The target is a DUF370 domain-containing protein from Thermaerobacter.

Target sequence: MFLHIGSDAILPCREIVAILDAELLRHSQAVRDLVALQQLEKRVTDLSGGQPRSIVVADRGIFLSPISVLTLRRRGNVLLTEGTAPAR

Starting nanobody, numbered sequentially along the chain: EVQLVESGGGLVQPGGSLRLSCAASGSSFSEYLVAWYRQAPGKGRELVAGITNSGATAYADSVKGRFTISRDNAKNTLYLQMNSLRPEDTAVYYCAFREFSGSPVTNPLYWGQGTLVTVSS

The predicted pose of the binder on its target:
Amino acid sequence: MFLHIGSDAILPCREIVAILDAELLRHSQAVRDLVALQQLEKRVTDLSGGQPRSIVVADRGIFLSPISVLTLRRRGNVLLTEGTAPAR
Amino acid sequence: EVQLVESGGGLVQPGGSLRLSCAASGSSFSEYLVAWYRQAPGKGRELVAGITNSGATAYADSVKGRFTISRDNAKNTLYLQMNSLRPEDTAVYYCAFREFSGSPVTNPLYWGQGTLVTVSS
């Protein structure tokens, strides 16, 4: 299953580690460090034209998405719920 | 505006050590993502090591365990300790600073002029 994360970009859901609010770039040193170090290795892709709403952390790198965290998580939750049983 | 001056390069034998320094002028050194890059003759620039304002680091695989990046925010200085040097480490070493505000992928990158490291017997 794939998640659409902005523009024409899609990612396999299994490769997604976290979906974070872009406001964390202003408020979280850990998120700033993560993005900054990945940028030095050229592993940051900006899909938002410089105005991200979310930060998609994946195995292959970081994607700055113009799509809100809520929207991306709901898209991912719908896909996971249809394909997997709830954990017990 | 940030100005960067590298120093500490030179000729060293294989197995030796050097410590590079990069002195920064201008405000807000403590807010920059800072890194060392190197460029060997006939090749492109490659990342050697980076360090964030909080002290988180990353290293190229080729230098892990031999090189240590550090920063001294009180002195506005970036360091690279290079141990167990090899002939393939021969390059011009550059310090680089990147502003981290707003969108990090669009922030400018400032470069120093470079310092030559030659590893040869």
């Amino acid at each position: 299953m794939f998640l659409h994360i902005g523009s024409d970009a899609i990612l396999p859901c299994r490769e997604i580690v976290a979906i974070l609010d872009a406001e964390l770039l202003r408020h979280s040193q850990a998120v700033r460090d993560l993005v900054a170090l990945q940028q030095l290795e050229k592993r940051v892709t900006d899909l938002s034209g410089g105005q991200p709403r979310s930060i998609v952390v994946a195995d292959r790198g970081i994607f700055l998405s113009p799509i809100s965290v809520l929207t991306l998580r709901r898209r991912g939750n719908v896909l996971l719920t249809e394909g997997t049983a709830p954990a017990r | 505006e940030v100005q960067l001056v590298e120093s500490g390069g030179g000729l060293v034998q294989p197995g030796g050590s050097l410590r590079l320094s990069c002195a920064a002028s201008g405000s807000s050194f403590s807010e920059y993502l800072v890194a060392w890059y190197r460029q060997a003759p006939g090749k492109g620039r490659e990342l050697v090591a980076g360090i964030t304002n909080s002290g988180a680091t990353a290293y190229a695989d080729s230098v892990k365990g031999r090189f240590t990046i550090s920063r001294d925010n009180a002195k506005n200085t970036l360091y690279l300790q290079m141990n167990s040097l090899r002939p393939e480490d021969t390059a011009v070493y550059y310090c680089a600073f990147r502003e981290f505000s707003g969108s990090p992928v669009t922030n400018p990158l400032y470069w120093g002029q470079g310092t030559l490291v030659t590893v040869s017997s």

All structures here are models, and every effect on binding is a prediction drawn from them, not a measurement.

## Variant 1: G50T/S54D

G50T/S54D, in the binder's CDR2, was predicted to be strongly deleterious. Gly50 had grazed target Leu37 and Leu40, while Ser54 lay against target Gln29 and hydrogen-bonded to Asp33. The variant could not be placed reliably, so its contacts were unknown, but an aspartate beside Asp33 could replace a hydrogen bond with repulsion. The starting nanobody remained the working design.

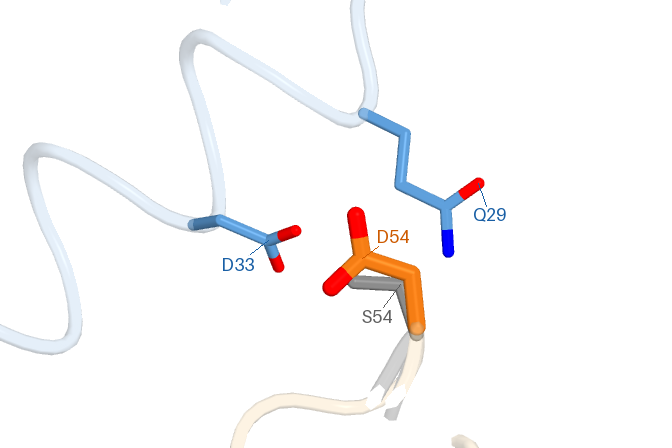
S54D overlaid on the earlier pose near target Gln29 and Asp33, with the old side chain gray, the new one orange and target residues blue. Dashes in these pictures mark polar contacts in a single prediction; some don't hold up in repeat predictions, and the text doesn't count them.

## Variant 2: G50K/F100E

G50K/F100E was predicted to diminish binding sharply and was dropped. No dependable pose emerged. Lysine may have been too large for the space beside target Leu37 and Leu40, and glutamate removed the CDR3 ring that had rested on target Arg32 and Ala36.

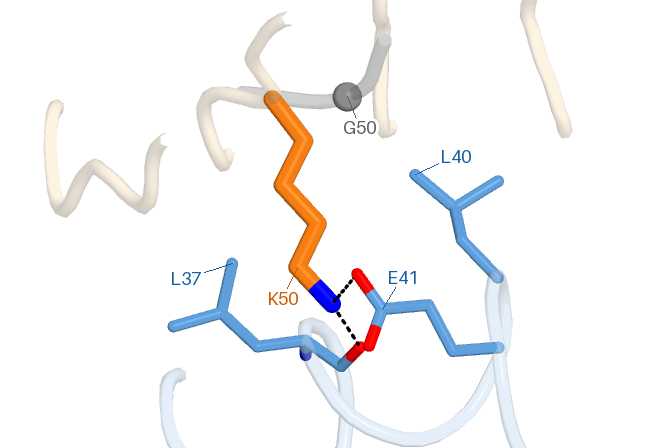
G50K with target Leu37, Leu40 and Glu41.

## Variant 3: S54L/V105Y

For S54L/V105Y, the prediction was a large loss of binding, and neither substitution was kept. Leucine could not reproduce the serine's hydrogen bond to target Asp33. In CDR3, Val105 had nestled against target Gln39, Val44 and Leu64, where tyrosine might be too bulky, though the pose was too uncertain to tell.

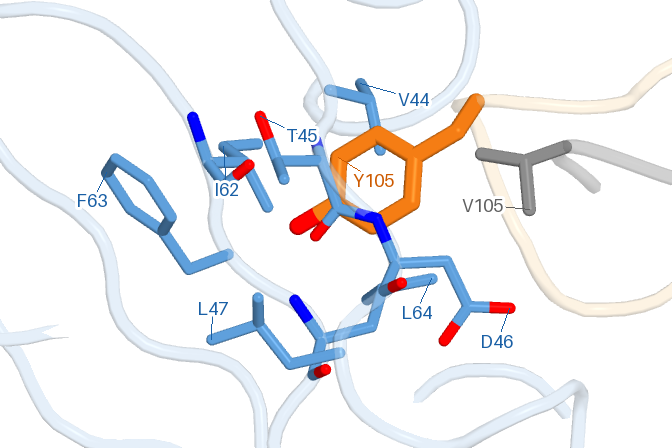
V105Y overlaid on the earlier pose near target Val44, Ile62 and Leu64.

## Variant 4: L33M/S54Y/F100Q

L33M/S54Y/F100Q was predicted to be deleterious and was set aside without a reliable pose. It altered CDR1's Leu33, which had touched target Ala36 and Leu40, along with the binder's Ser54 and Phe100. Losing either the compact hydrogen-bond donor or the aromatic ring could explain the result.

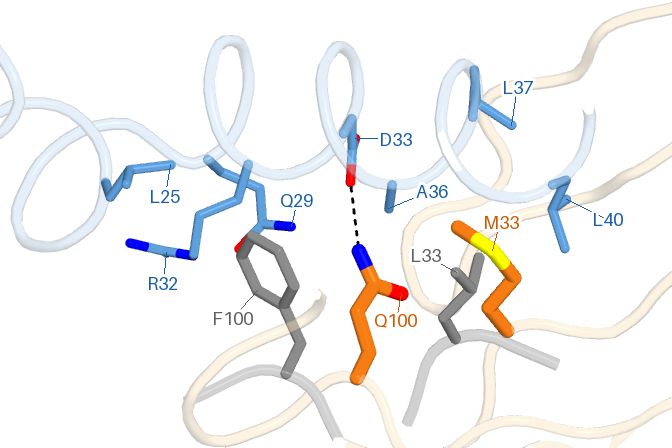
L33M and F100Q with target Arg32, Ala36 and Leu40.

## Variant 5: N53R/R98Q

N53R/R98Q was predicted to diminish binding, leaving the working design unchanged. Asn53 in CDR2 had only brushed target Gln29 and Asp33, and Arg98 in CDR3 had leaned on target Gln39. With no trustworthy pose, the contacts offered no clear explanation.

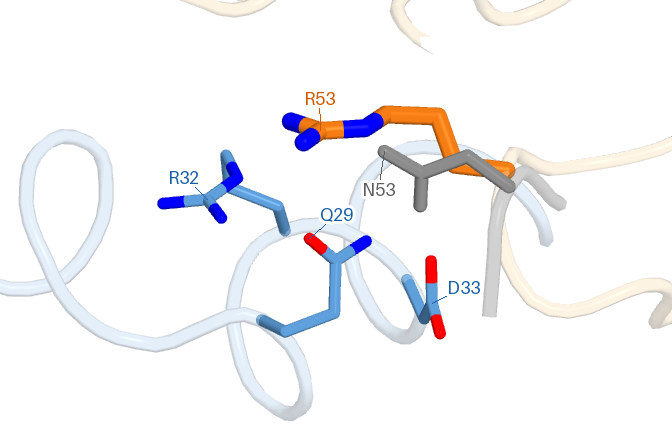
N53R with target Gln29, Arg32 and Asp33.

## Variant 6: S28T/R98M

S28T/R98M was predicted to be beneficial and became the working design. Position 28 in CDR1 made no lasting target contact before or after. Met98 kept the arginine's contact with target Gln39, while the binder's Phe100 traded target Arg32 for Val35. Methionine offers a long side chain without a charge, which may suit a surface near target Lys42, although it was not tested alone.

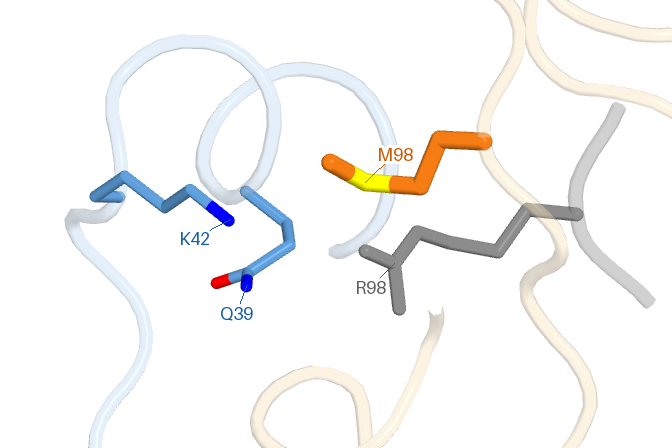
R98M with target Gln39 and Lys42.

## Variant 7: T52F/T57Y

The CDR2 pair T52F/T57Y was predicted to be highly deleterious and was discarded. Thr52 had hydrogen-bonded to target Asp33 and fitted against both it and Leu37, whereas Thr57 only skimmed Leu37. The new pose was unresolved, but phenylalanine lacks a hydroxyl and would need much more room.

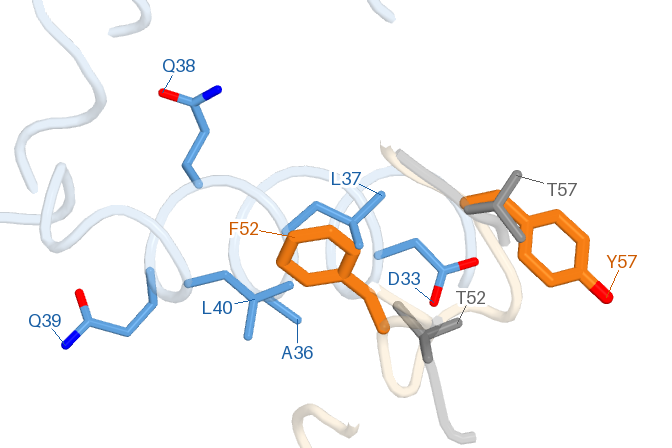
T52F and T57Y overlaid on the earlier pose near target Asp33 and Leu37.

## Variant 8: L33N/I51Y/T52S

A steep drop in binding was predicted for L33N/I51Y/T52S, which went no further and yielded no credible pose. Asparagine put a polar amide where leucine had met target Ala36 and Leu40. Serine kept the hydroxyl at binder position 52 but lost the methyl group. Ile51 had hardly reached target Leu37, so tyrosine there might instead have disturbed the nanobody's own fold.

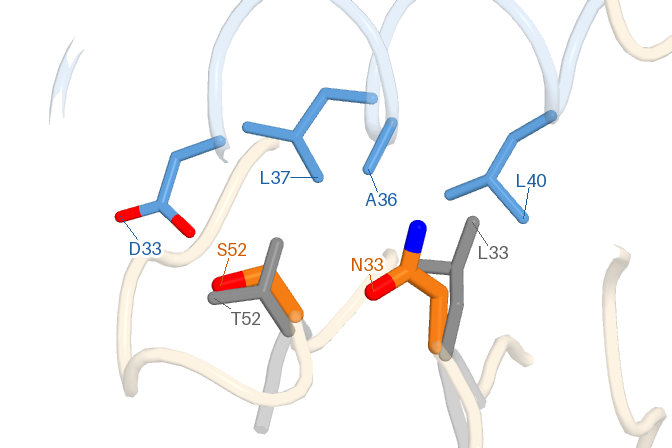
T52S and L33N overlaid on the earlier pose near target Asp33, Ala36, Leu37 and Leu40.

## Variant 9: T52K/N53S

T52K/N53S was predicted to diminish binding greatly and was not retained. Binder Asn53 had made only slight contact with target Gln29. Lysine at position 52 might seem a natural partner for target Asp33, but the variant found no convincing pose, perhaps because the long side chain could not fit where threonine had.

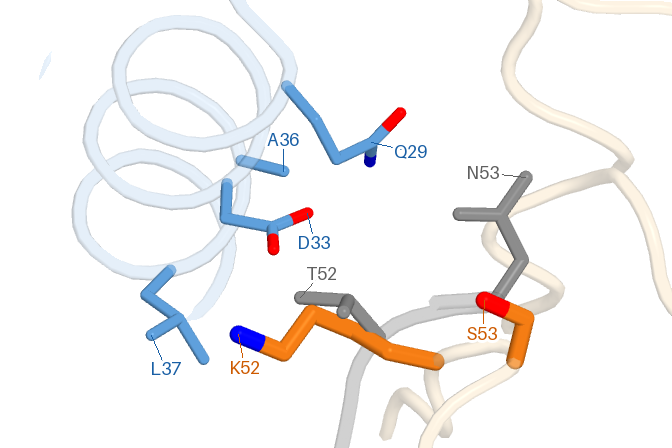
T52K and N53S with target Gln29, Asp33 and Leu37.

## Variant 10: T52F/P104K

With T52F/P104K, the predicted effect was deleterious, so the working design stood. Pro104 in CDR3 had touched target Gln39, Val44 and Leu64, and its backbone had hydrogen-bonded to Gln39. No pose could be trusted, but the recurring trouble with replacing binder Thr52 made that substitution the likelier cause.

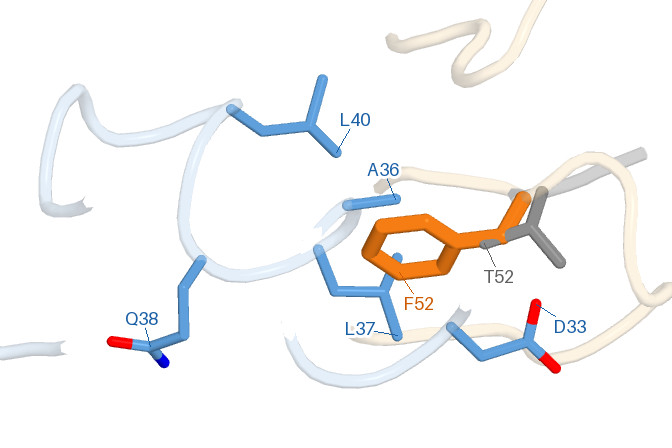
T52F overlaid on the earlier pose near target Asp33, Ala36 and Leu37.

## Variant 11: G50V/A56L

G50V/A56L was predicted to be severely deleterious and was dropped. Both substitutions enlarged small CDR2 residues, Gly50 beside target Leu37 and Leu40, and Ala56 against target Asp33. The pose was uncertain, but this face of the binder may lie too close to the target helix to accept extra bulk.

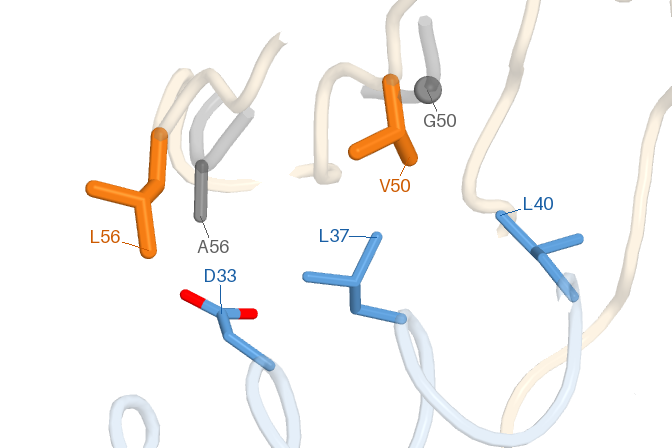
G50V and A56L with target Asp33, Leu37 and Leu40.

## Variant 12: T52N/T57M

Predicted binding fell substantially with T52N/T57M, and neither substitution was carried forward. Asparagine can donate a hydrogen bond, but it lacks the branched shape with which Thr52 met target Asp33 and Leu37. Without a reliable pose, any effect of methionine at the peripheral binder position 57 stayed unclear.

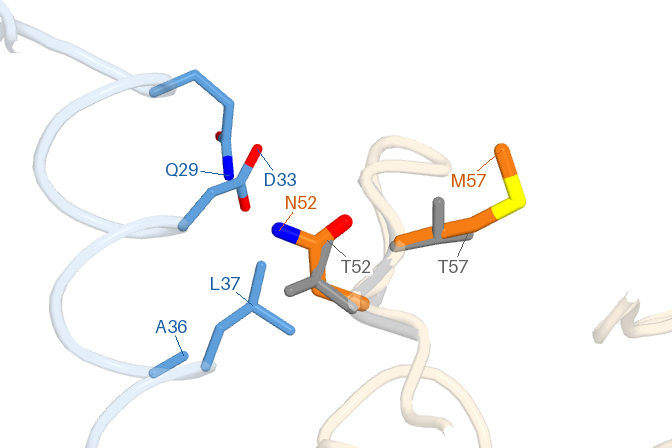
T52N and T57M overlaid on the earlier pose near target Asp33 and Leu37.

## Variant 13: L33T/A58K/P104K

L33T/A58K/P104K was predicted to boost binding and became the working design. The smaller Thr33 still reached target Ala36 and Leu40. Lys58 in CDR2 preserved the alanine's contact with target Leu37 and added a salt bridge to Glu41, a plausible source of the gain, since lysine offers both a hydrocarbon stem and a charged tip.

Lys104 gave up the proline's contacts, which suggested that they were dispensable. Elsewhere in CDR3, Met98 gained target Ala36, Phe100 shifted from Ala36 to Arg32, and Ser103 reached target Pro52.

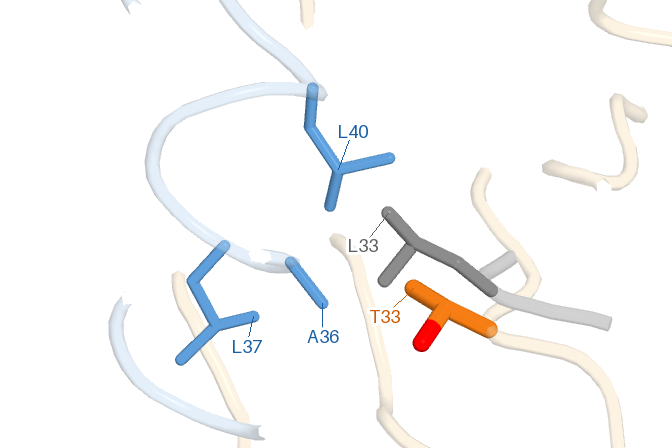
L33T with target Ala36, Leu37 and Leu40.

## Variant 14: A35L/T52D

A35L/T52D was predicted to be strongly deleterious and was not adopted. Binder Ala35 had sat against target Leu40, possibly leaving no space for leucine. Aspartate at binder position 52 would face the like charge of target Asp33. Both explanations were tentative, as the complex could not be modeled with confidence.

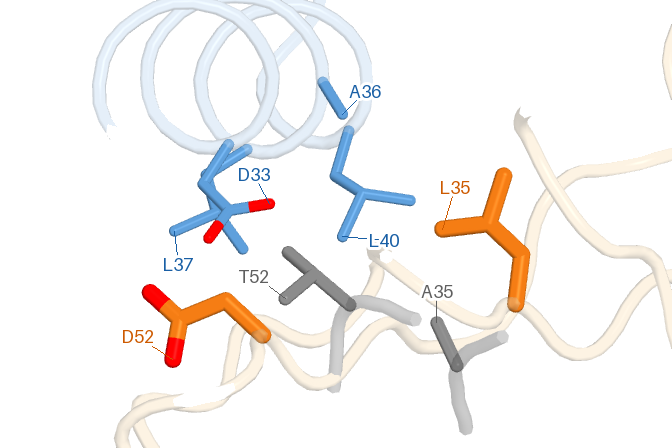
T52D and A35L with target Asp33, Leu37 and Leu40.

## Variant 15: K104R/N107Y

The CDR3 pair K104R/N107Y was predicted to be neutral, so the working design was kept. Neither lysine nor arginine at position 104 held a steady target contact. Tyr107 reached target Val35 and Gln39, which the asparagine had not, and binder Val105 picked up target Asp46. These additions brought no evident predicted advantage.

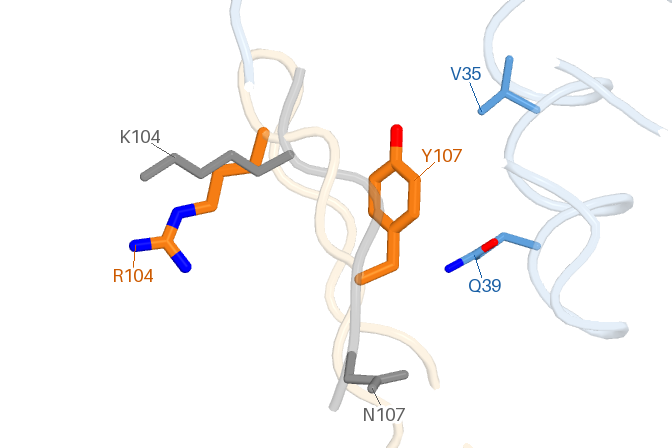
N107Y and K104R near target Val35 and Gln39, with the old binder overlaid on the new pose.

## Variant 16: G50L/N53G/N107K

G50L/N53G/N107K was predicted to diminish binding markedly and was discarded, with its pose undetermined. Glycine removed the side chain of binder Asn53, which by then hydrogen-bonded to target Gln29, while Asn107 had no steady contact to lose. Leucine at position 50 may have crowded target Leu37 and Leu40, consistent with the other replacements of that glycine.

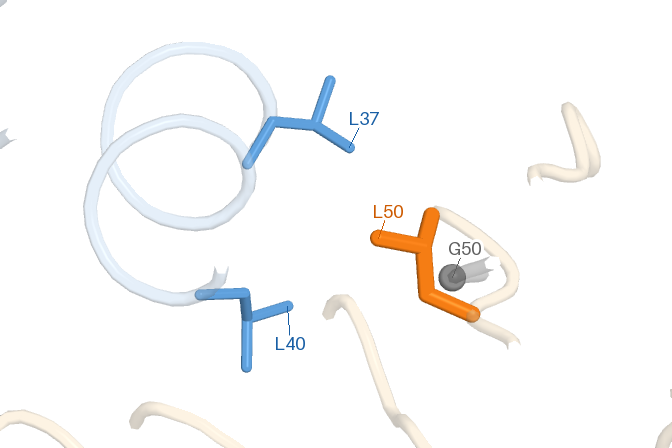
G50L with target Leu37 and Leu40.

## Variant 17: V34L/N53S/K58A

V34L/N53S/K58A was predicted to be very deleterious and was not kept. Binder position 34 stayed out of the interface. Ser53 hydrogen-bonded to target Asp33 as well as Gln29, and the backbone of binder Glu31 also bonded to Gln29.

Farther along the target helix, Ala58 touched Glu41 but lost both the salt bridge and the Leu37 contact. Binder Ala35 and Tyr37 let go of target Leu40, and binder Leu47 of Glu41. The new hydrogen bonds apparently could not offset loosening this end of the interface.

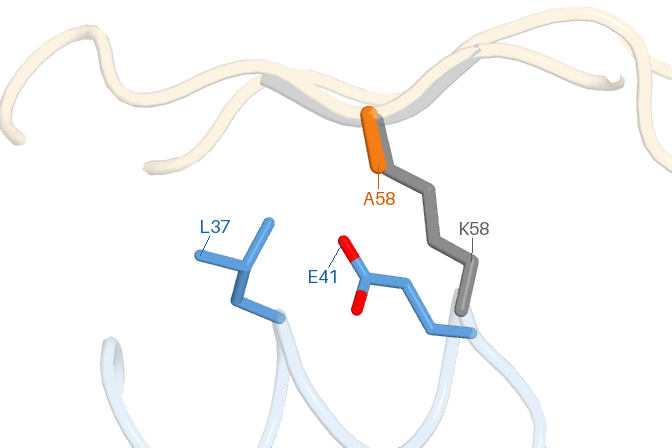
K58A near target Leu37 and Glu41, with the old binder overlaid on the new pose.

## Variant 18: S103L/L109E

S103L/L109E, in CDR3, was predicted to be beneficial and became the working design. Ser103 had touched target Pro52 and hydrogen-bonded to the backbone of target Gly50. Leucine gave up that bond but spread across target Leu25, Arg26 and Pro52, probably covering more nonpolar surface.

Position 109 made no steady contact in either form. Binder Phe100 also regained target Ala36, and Asn107 formed a hydrogen bond to target Gln39, so the gain could not be assigned to the new leucine contacts alone.

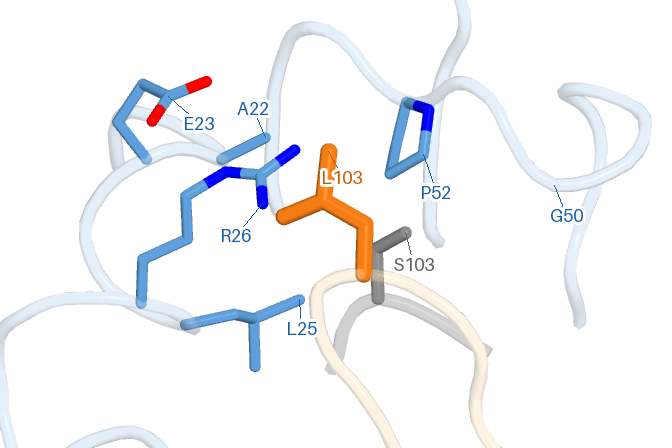
S103L with target Leu25, Arg26, Gly50 and Pro52.

## Variant 19: K58A/P108E

The prediction for K58A/P108E was diminished binding, and the working design stayed. Ala58 still touched target Leu37 and avoided the lysine's proximity to the like-charged target Arg43, but it lost the Glu41 salt bridge. In CDR3, Glu108 abandoned the proline's contact with target Leu40. Binder Thr33 and Met98 also lost target Ala36, and Met98 lost Gln39. Either substitution could have contributed.

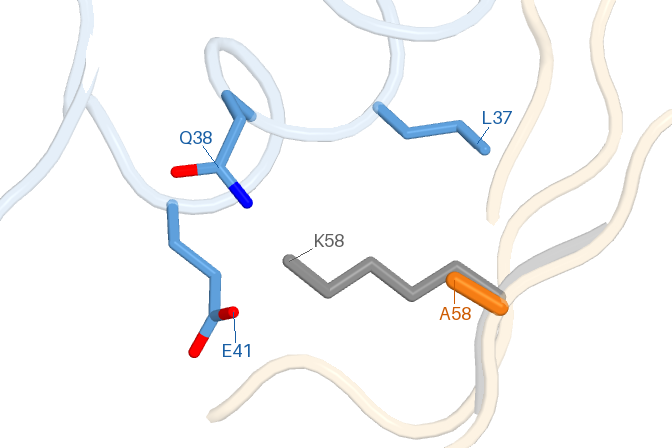
K58A with target Leu37, Gln38 and Glu41.

## What this target wants

The best design was variant 18, carrying S28T/L33T/A58K/R98M/S103L/P104K/L109E. It was predicted to bind far better than the starting nanobody, with moderate confidence in its modeled interface.

Final sequence: EVQLVESGGGLVQPGGSLRLSCAASGSTFSEYTVAWYRQAPGKGRELVAGITNSGATKYADSVKGRFTISRDNAKNTLYLQMNSLRPEDTAVYYCAFMEFSGLKVTNPEYWGQGTLVTVSS

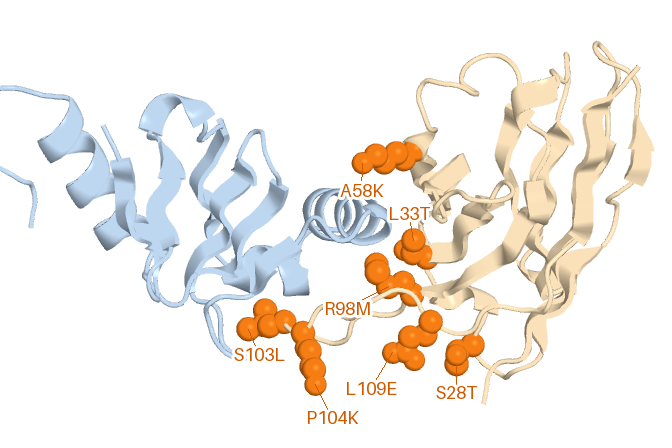
The final complex, with the target pale blue, the binder pale orange and side chains that differ from the start as orange spheres.

The predictions favored a close fit along the target helix from Gln29 to Glu41. At one end, target Asp33 took hydrogen bonds from the small hydroxyl side chains of binder Thr52 and Ser54, and target Gln29 took one from Asn53. At the other, target Leu40 was surrounded by binder Thr33, Ala35, Leu47 and Pro108, with framework Tyr37 bonding to its backbone. A lysine at binder position 58 suited target Leu37 and Glu41 together.

In CDR3, the models favored nonpolar side chains: Met98 against target Ala36 and Gln39, Phe100 against Arg32 and Ala36, Leu103 against Leu25, Arg26 and Pro52, and Val105 against Val35 and Gln39. Binder Asn107 and the backbone of Thr106 added hydrogen bonds to target Gln39.

The predictions argued against enlarging binder Gly50, replacing Thr52 or Ser54, removing Lys58, or placing acidic residues beside target Asp33. Added bulk at binder Ala35 and Ala56 also looked risky, on thinner evidence. Because substitutions always came in groups, these preferences remain inferences, firmest where the same pattern recurred.